# Fitting a minibinder to a BON domain-containing protein

The surface our binder covers is one face of a helix and the loops beside it, on a BON domain-containing protein from a Solirubrobacterales bacterium. Much of it is nonpolar, with glutamines and a serine mixed in.

Target sequence: MSNDNVIVDEIRVALEHDSRLPHPAEVAISEQAGTVTLRGTVASPGQRRAAVQIAKTVAGVRDVEDELRVDPRDRFDDDQIRGVAIQALMSDREVPDGRIKVTVVDSWLTLKGEVKHQYESNAAFEAVCGIPGVGGITNEIRVVTAGVDG

Starting binder, 92 residues: SYRERLVEENVKEMIKLVREGKSVEEAAKFSEEFVLKKGKSIEDAMELFKESYRELQKQKDITPSERIALSIALYKAYENVYIKDEERKASQ

Predicted complex (target, then binder):
């Protein structure tokens, strides 16, 4: 039987109390049979990811359907976004220096390169997902193993 | 700690300069000079820029436009220090 008001209410409270989401009221929540749907807009890929993560933490949630759209409130030149992304990657302790290239076209950021570990690719995404003006991210970083250890 | 206050001072002054209408280049110049003066070595100075970028991300009351400008300024300052260090090595 549905307990969707309790689940929705708990997700609402969790979204309202997370500082990563400055405008949590713009996220609409519905629930059916343990499947939560998130609709509306957020200002960055990082906020989108955060909203989904928050919903997944609530008891009774079996699946989250992410129907959020990223609508950056401000627009910046692609070269500005690229420059910030390069600095963000250089400054992240988990991202290997010199391994990742950044391109930005129409506010869409693409990461390319090769790293040894999945967490390095994840760290690169995390470093750039909150940059103002980014409307989307394509992560094309390949995780390659150095050898055969068995 | 002293290190944390140093990093905070760099970031706060850069914010002030941008809010006063100074260019990205002027904020970068300040940061370059500040960090080179306070760093124990070139390697340490480069780490101070990375620490300053992380401190900038903690600032909650700056606008997205200010955040872009300040992040670019930090990158330019880092780049200037890197280039000067490479020129110094080449002349020896």
């Amino acid at each position: 039987m549905s307990n969707d008001n309790v689940i929705v209410d708990e997700i609402r409270v969790a979204l309202e109390h997370d500082s990563r989401l400055p405008h949590p009221a713009e996220v609409a929540i519905s629930e059916q049979a343990g499947t939560v749907t998130l609709r509306g807009t957020v200002a960055s890929p990082g906020q989108r990811r955060a909203a989904v993560q928050i919903a997944k933490t609530v008891a009774g949630v079996r699946d989250v359907e992410d129907e959020l759209r990223v609508d950056p409130r401000d627009r910046f030149d692609d070269d500005q976004i690229r420059g910030v992304a390069i600095q963000a990657l250089m400054s992240d302790r988990e991202v290997p220096d010199g391994r990742i290239k950044v391109t930005v076209v129409d506010s869409w950021l693409t990461l390319k390169g090769e790293v040894k570990h999945q967490y390095e690719s994840n760290a690169a995404f995390e470093a750039v997902c909150g940059i103002p003006g980014v409307g989307g991210i394509t992560n094309e970083i390949r995780v390659v193993t150095a050898g055969v250890d068995g | 700690s002293y290190r944390e206050r140093l990093v905070e001072e760099n970031v706060k002054e850069m914010i002030k300069l941008v809010r006063e209408g100074k260019s990205v280049e002027e904020a970068a110049k300040f940061s370059e000079e500040f960090v080179l003066k306070k760093g124990k070595s070139i390697e340490d100075a480069m780490e101070l820029f990375k620490e300053s970028y992380r401190e900038l991300q903690k600032q909650k009351d700056i606008t997205p436009s200010e955040r872009i400008a300040l992040s670019i300024a930090l990158y330019k300052a880092y780049e200037n220090v890197y280039i000067k260090d490479e020129e110094r090595k080449a002349s020896q």

The target helix presents Q80, V84, I86, Q87, A88, M90 and S91, while the loops add F76, R93 and P132. The binder meets them with its helices 3 and 4. Every structure here is predicted, and every verdict on binding is computed from those models rather than measured.

## 1. K50S

Q: K50, on binder helix 3, rests against the target's M90 and S91. What happens when we shorten it to serine?

A: Predicted binding is about the same, so K50 stays. Serine still reaches S91 but loses M90, and the binder's R54 no longer lies against the target's R93. Those two contacts appear dispensable.

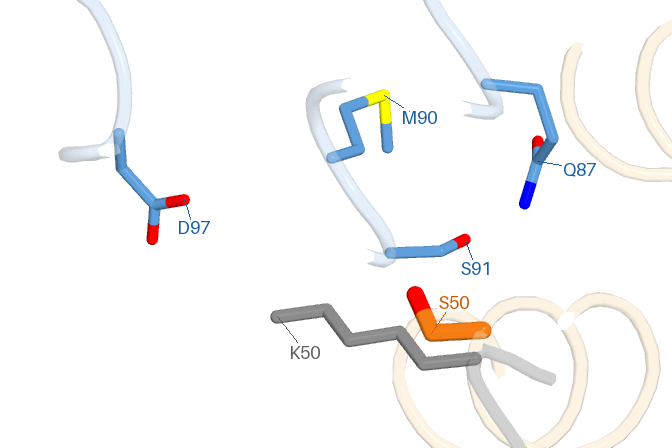
K50S near target Q87, M90, S91 and D97, with the old side chain gray, the new one orange and target residues blue. Dashes in these pictures mark polar contacts in a single prediction; the description keeps to bonds found in a majority of the models.

## 2. Y78W

Q: On binder helix 4, Y78 lies against the target's M90. How does tryptophan compare?

A: Predicted binding is stronger, and this variant becomes the best design so far. The partner is still M90, whose flexible, nonpolar side chain may be better covered by the broader ring in this setting.

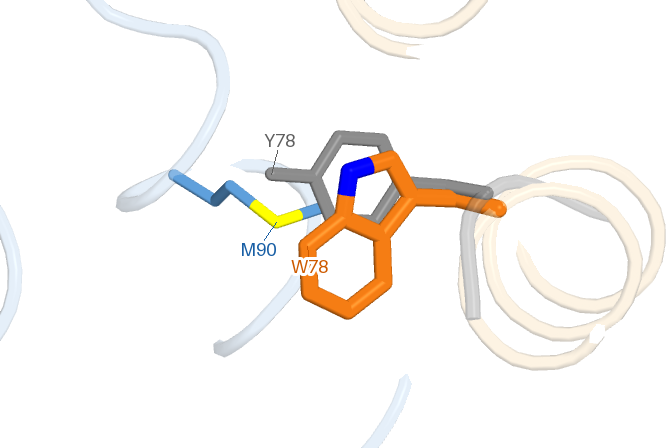
Y78W beside target M90.

## 3. Y53L

Q: Y53, on binder helix 3, covers the target's Q87, A88 and S91. What if leucine takes its place?

A: Predicted binding is far weaker, and we keep Y53. The variant cannot be placed reliably on the target. A flat ring probably spans the small A88 and S91 side chains in a way that the shorter, branched leucine cannot.

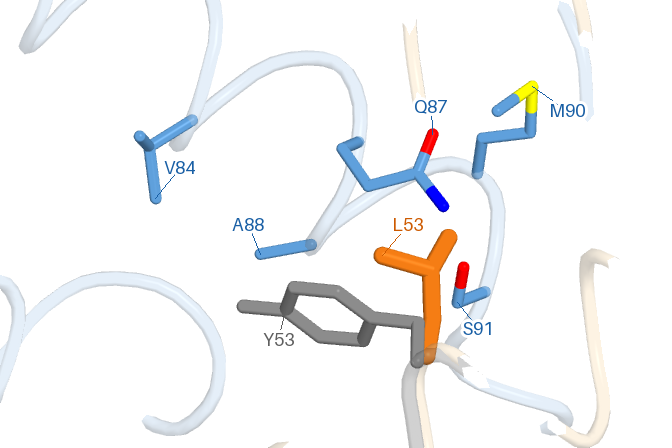
Y53L laid onto the earlier design's pose, with target V84, Q87, A88, M90 and S91.

## 4. M46Q

Q: M46, also on binder helix 3, has no consistent contact with the target. What does a mutation to glutamine do?

A: It weakens predicted binding, so methionine remains. Glutamine has no regular target partner either, and the contacts do not explain the loss.

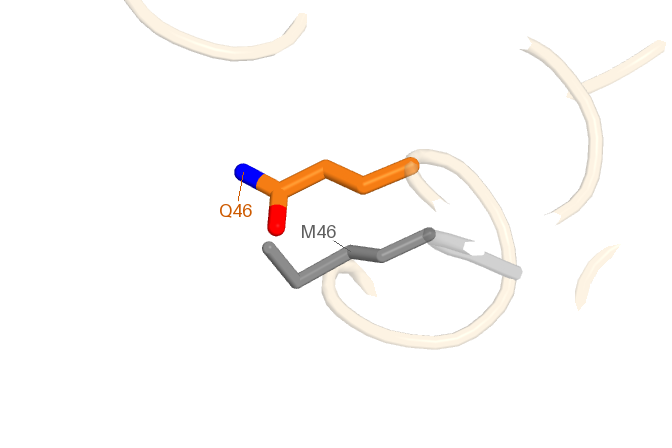
M46Q, with no target residue close enough to draw.

## 5. S71G

Q: S71, on binder helix 4, sits against the target's V84. What follows if glycine removes its side chain?

A: We get stronger predicted binding, and G71 is carried forward. Glycine only grazes the target's V84 and Q87. It usually costs a helix some stability, but here removing a polar hydroxyl may give the nonpolar V84 a more comfortable fit.

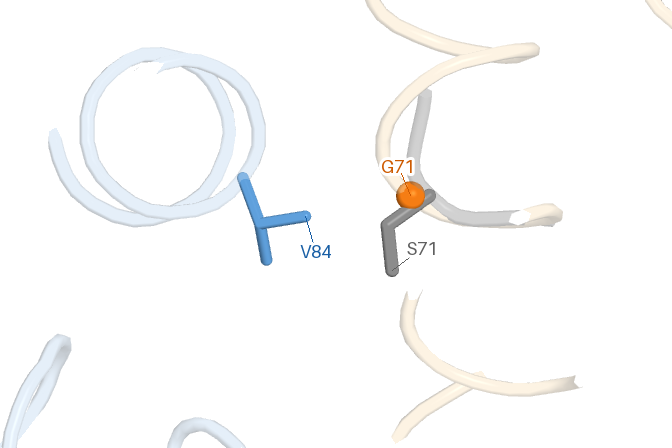
S71G beside target V84.

## 6. W78Y

Q: With G71 in place, the binder's W78 still contacts the target's M90. What if we return to tyrosine?

A: Predicted binding hardly moves, and W78 stays. Tyrosine also meets M90. Tryptophan's earlier advantage may depend on the rest of the interface, since either ring now serves.

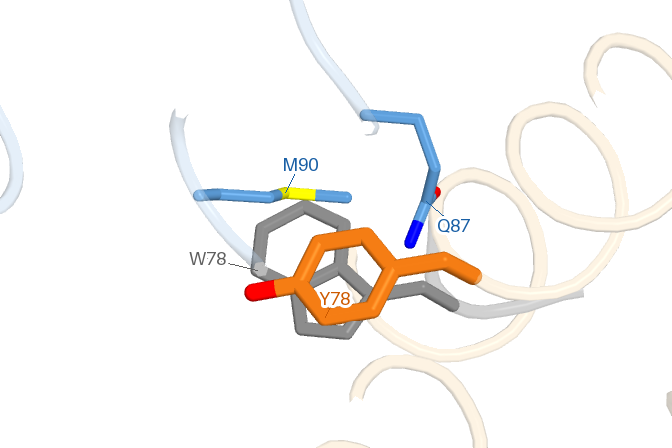
W78Y with target Q87 and M90.

## 7. E25D

Q: E25, on binder helix 2, makes no lasting contact with the target. Does changing it to aspartate matter?

A: Predicted binding is essentially unchanged, so we retain E25. Aspartate also stays off the interface and keeps the negative charge, which likely leaves little to disturb.

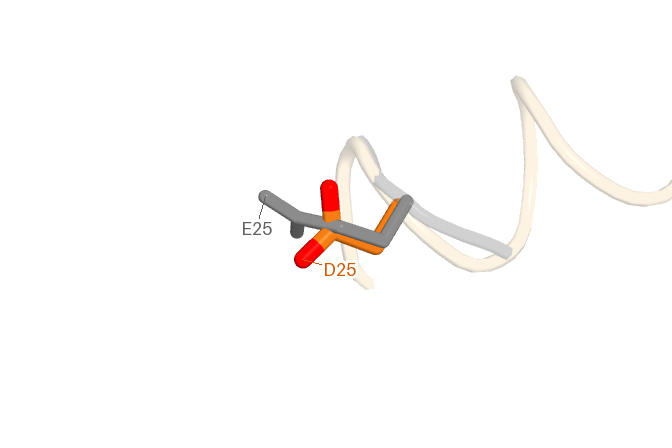
E25D, with no target residue near enough to show.

## 8. G71Y

Q: The binder's G71 just brushes the target's V84 and Q87. How does a tyrosine fare there?

A: Predicted binding is much weaker, and glycine stays. Y71 lies against V84 and makes a backbone hydrogen bond with Q87, but its binder neighbors pay: I68 loses the target's Q80, I72 loses V84 and Y75 loses M90. The bulky ring probably props helix 4 away from the surface.

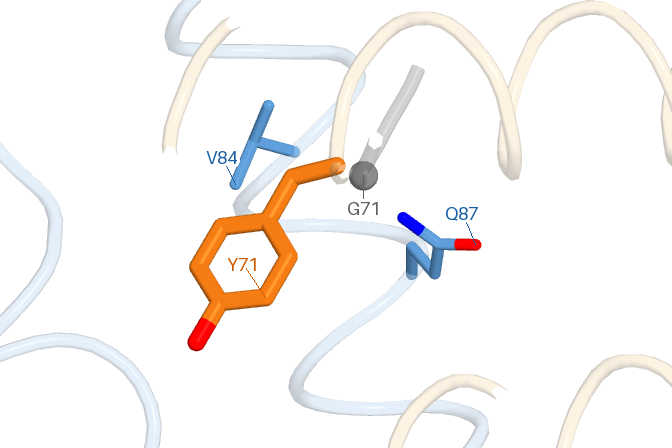
G71Y with target V84 and Q87.

## 9. I68E

Q: I68, on binder helix 4, nestles among the target's F76, Q80 and P132. What do we expect from glutamate?

A: This variant is predicted to bind far more weakly and is set aside. No dependable bound arrangement emerges. A likely reason is that burying a carboxylate beside phenylalanine and proline strips away its water and offers no compensating charge.

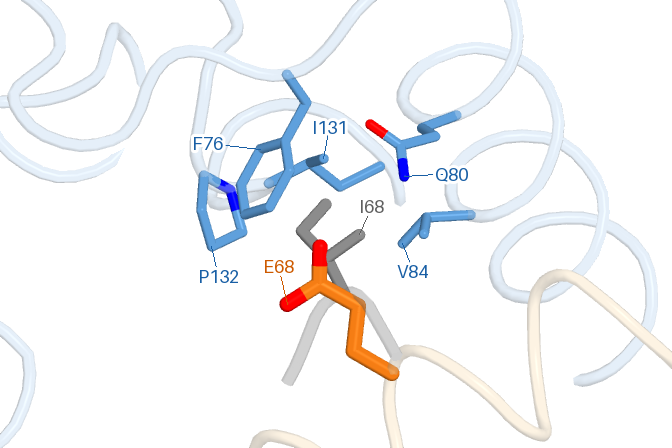
I68E with target F76, Q80, V84, I131 and P132.

## 10. L74Q

Q: L74, on binder helix 4, makes only glancing contact with the target's Q87. What if it too becomes glutamine?

A: Predicted binding is weaker, so L74 is kept. Q74 actually makes fuller contact with Q87, so contact alone does not explain the result. Leucine may help support the binder's own fold.

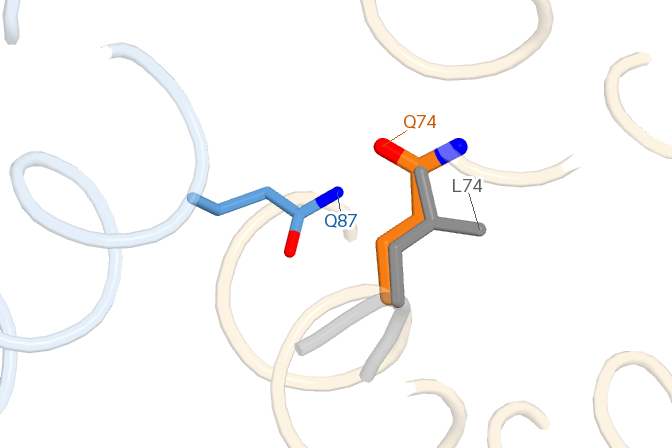
L74Q beside target Q87.

## 11. I72Y

Q: On binder helix 4, I72 touches the target's Q80 and V84. What does tyrosine do here?

A: It strengthens predicted binding, making this the best design so far. Y72 keeps Q80 and trades V84 for G83, while the binder's Y75 loses the target's Q87 and M90. Having no side chain, G83 leaves an open patch on the target helix that plausibly suits a flat ring.

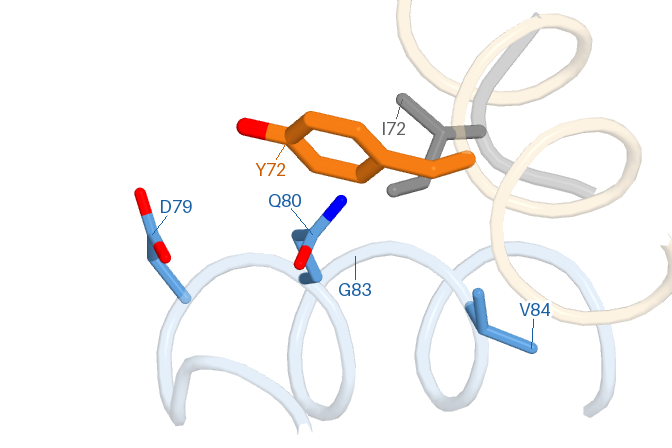
I72Y with target D79, Q80, G83 and V84.

## 12. I68M

Q: The binder's I68 still meets the target's F76, Q80 and P132. How does the longer methionine compare?

A: The two are about level in predicted binding, and isoleucine stays. Methionine keeps those partners and adds the target's I81 and V84. The cost of ordering its flexible chain may cancel the extra reach.

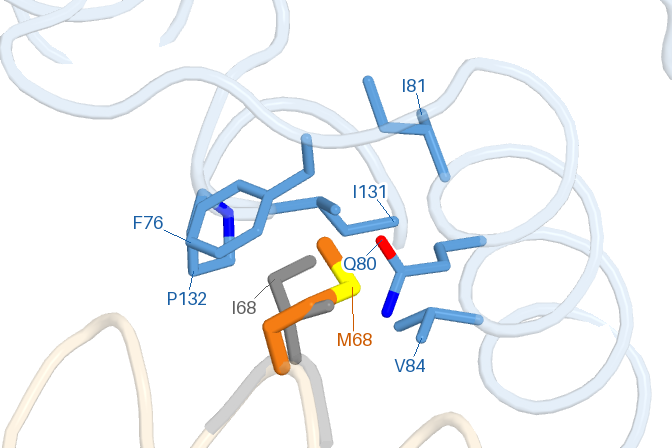
I68M with target F76, Q80, I81, V84, I131 and P132.

## 13. R54K

Q: R54, on binder helix 3, hydrogen-bonds to the backbone of the target's S91 and lies against the similarly charged R93. What happens with lysine?

A: There is no clear change in predicted binding, so R54 remains. Lysine loses both the hydrogen bond and the packing, while its positive charge stays near R93. This suggests that arginine's contacts add little overall.

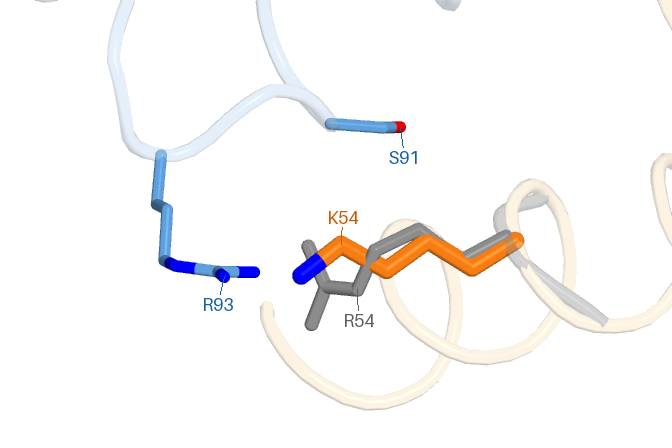
R54K with target S91 and R93.

## 14. I68V

Q: Suppose we trim the binder's I68, against the target's F76, Q80 and P132, to valine. What changes?

A: Predicted binding holds steady, and the mutation is not kept. Valine reaches the same partners, so isoleucine's extra carbon seems to contribute little.

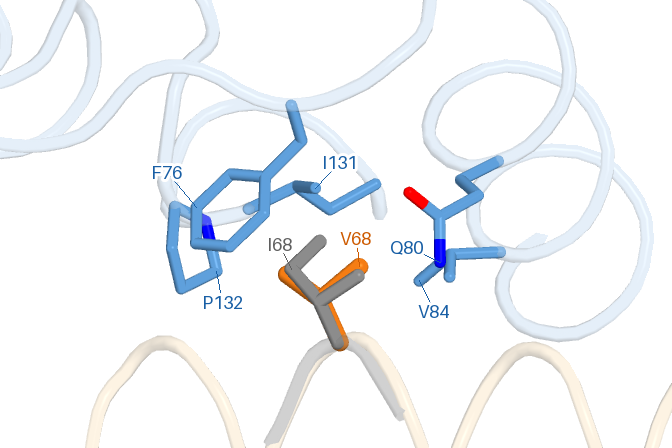
I68V with target F76, Q80, V84, I131 and P132.

## 15. I68L

Q: Leucine has the same atoms as isoleucine but branches farther from the backbone. What if it replaces the binder's I68 against the target's F76, Q80 and P132?

A: Predicted binding is stronger, and L68 joins the best design so far. It keeps F76 and P132 and exchanges Q80 for the nonpolar I81 and V84. The binder's Y75 also regains the target's Q87 as L74 loses it. Methionine reaches I81 and V84 without benefit, so the gain probably reflects leucine's shape and lower flexibility.

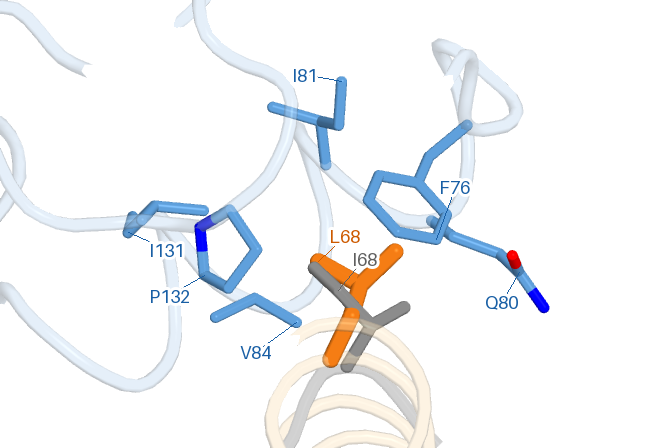
I68L with target F76, Q80, I81, V84, I131 and P132.

## 16. L68A

Q: The binder's L68 touches the target's F76, I81, V84 and P132. How does alanine, a small residue that favors helices, perform?

A: Predicted binding becomes far weaker, so leucine stays. Alanine retains only F76 and P132. The binder's P64 and R67 lose P132 and its S65 loses F76, although L74 gains contact with the target's Q87 and Y75 gains a backbone hydrogen bond with it. Alanine seems too small to anchor this end of helix 4.

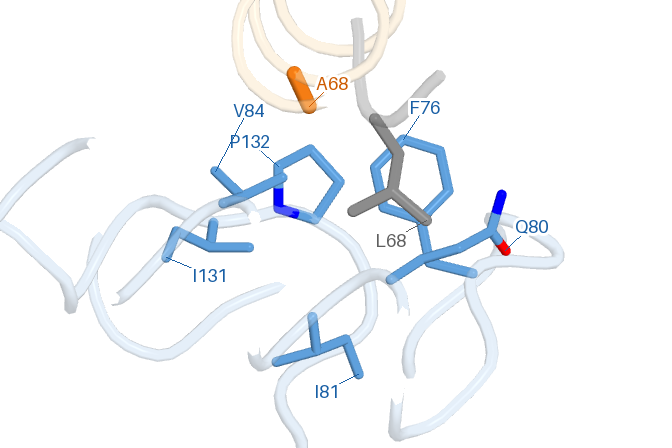
L68A with target F76, Q80, I81, V84, I131 and P132.

## What this target wants

The best design overall carries I68L, S71G, I72Y and Y78W. Its interface is modelled with confidence, and its predicted binding is far stronger than that of the start.

Final sequence: SYRERLVEENVKEMIKLVREGKSVEEAAKFSEEFVLKKGKSIEDAMELFKESYRELQKQKDITPSERLALGYALYKAWENVYIKDEERKASQ

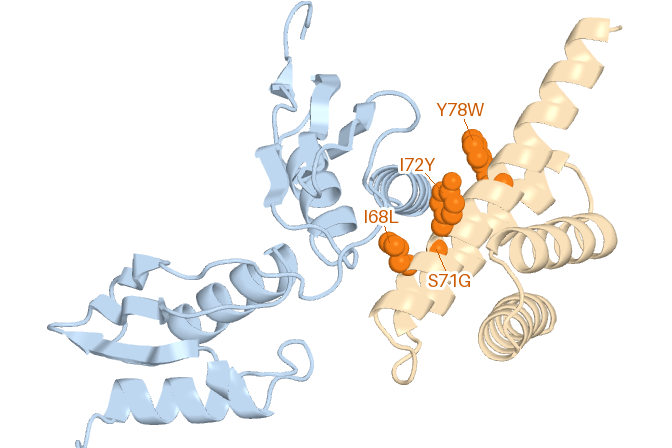
The final complex, with the target pale blue, the binder pale orange and the side chains that differ from the start as orange spheres.

The predictions favor a medium-sized nonpolar side chain at binder position 68, with leucine the best tried against the target's F76, I81, V84 and P132. They favor glycine at binder position 71, facing the target's V84, and aromatic rings along the target helix: binder Y72 over Q80 and G83, Y53 over Q87, A88 and S91, and tryptophan or tyrosine at 78 against M90. The binder's P64, S65, R67 and Y75 also make contact, though no variant tests them, while positions 50 and 54 tolerate the mutations tried.

In the binder, the predictions argue most strongly against glutamate or alanine at 68, a bulky ring at 71 and leucine at 53. They also disfavor glutamine at 46 and 74, where the nonpolar originals do better despite little direct contact with the target.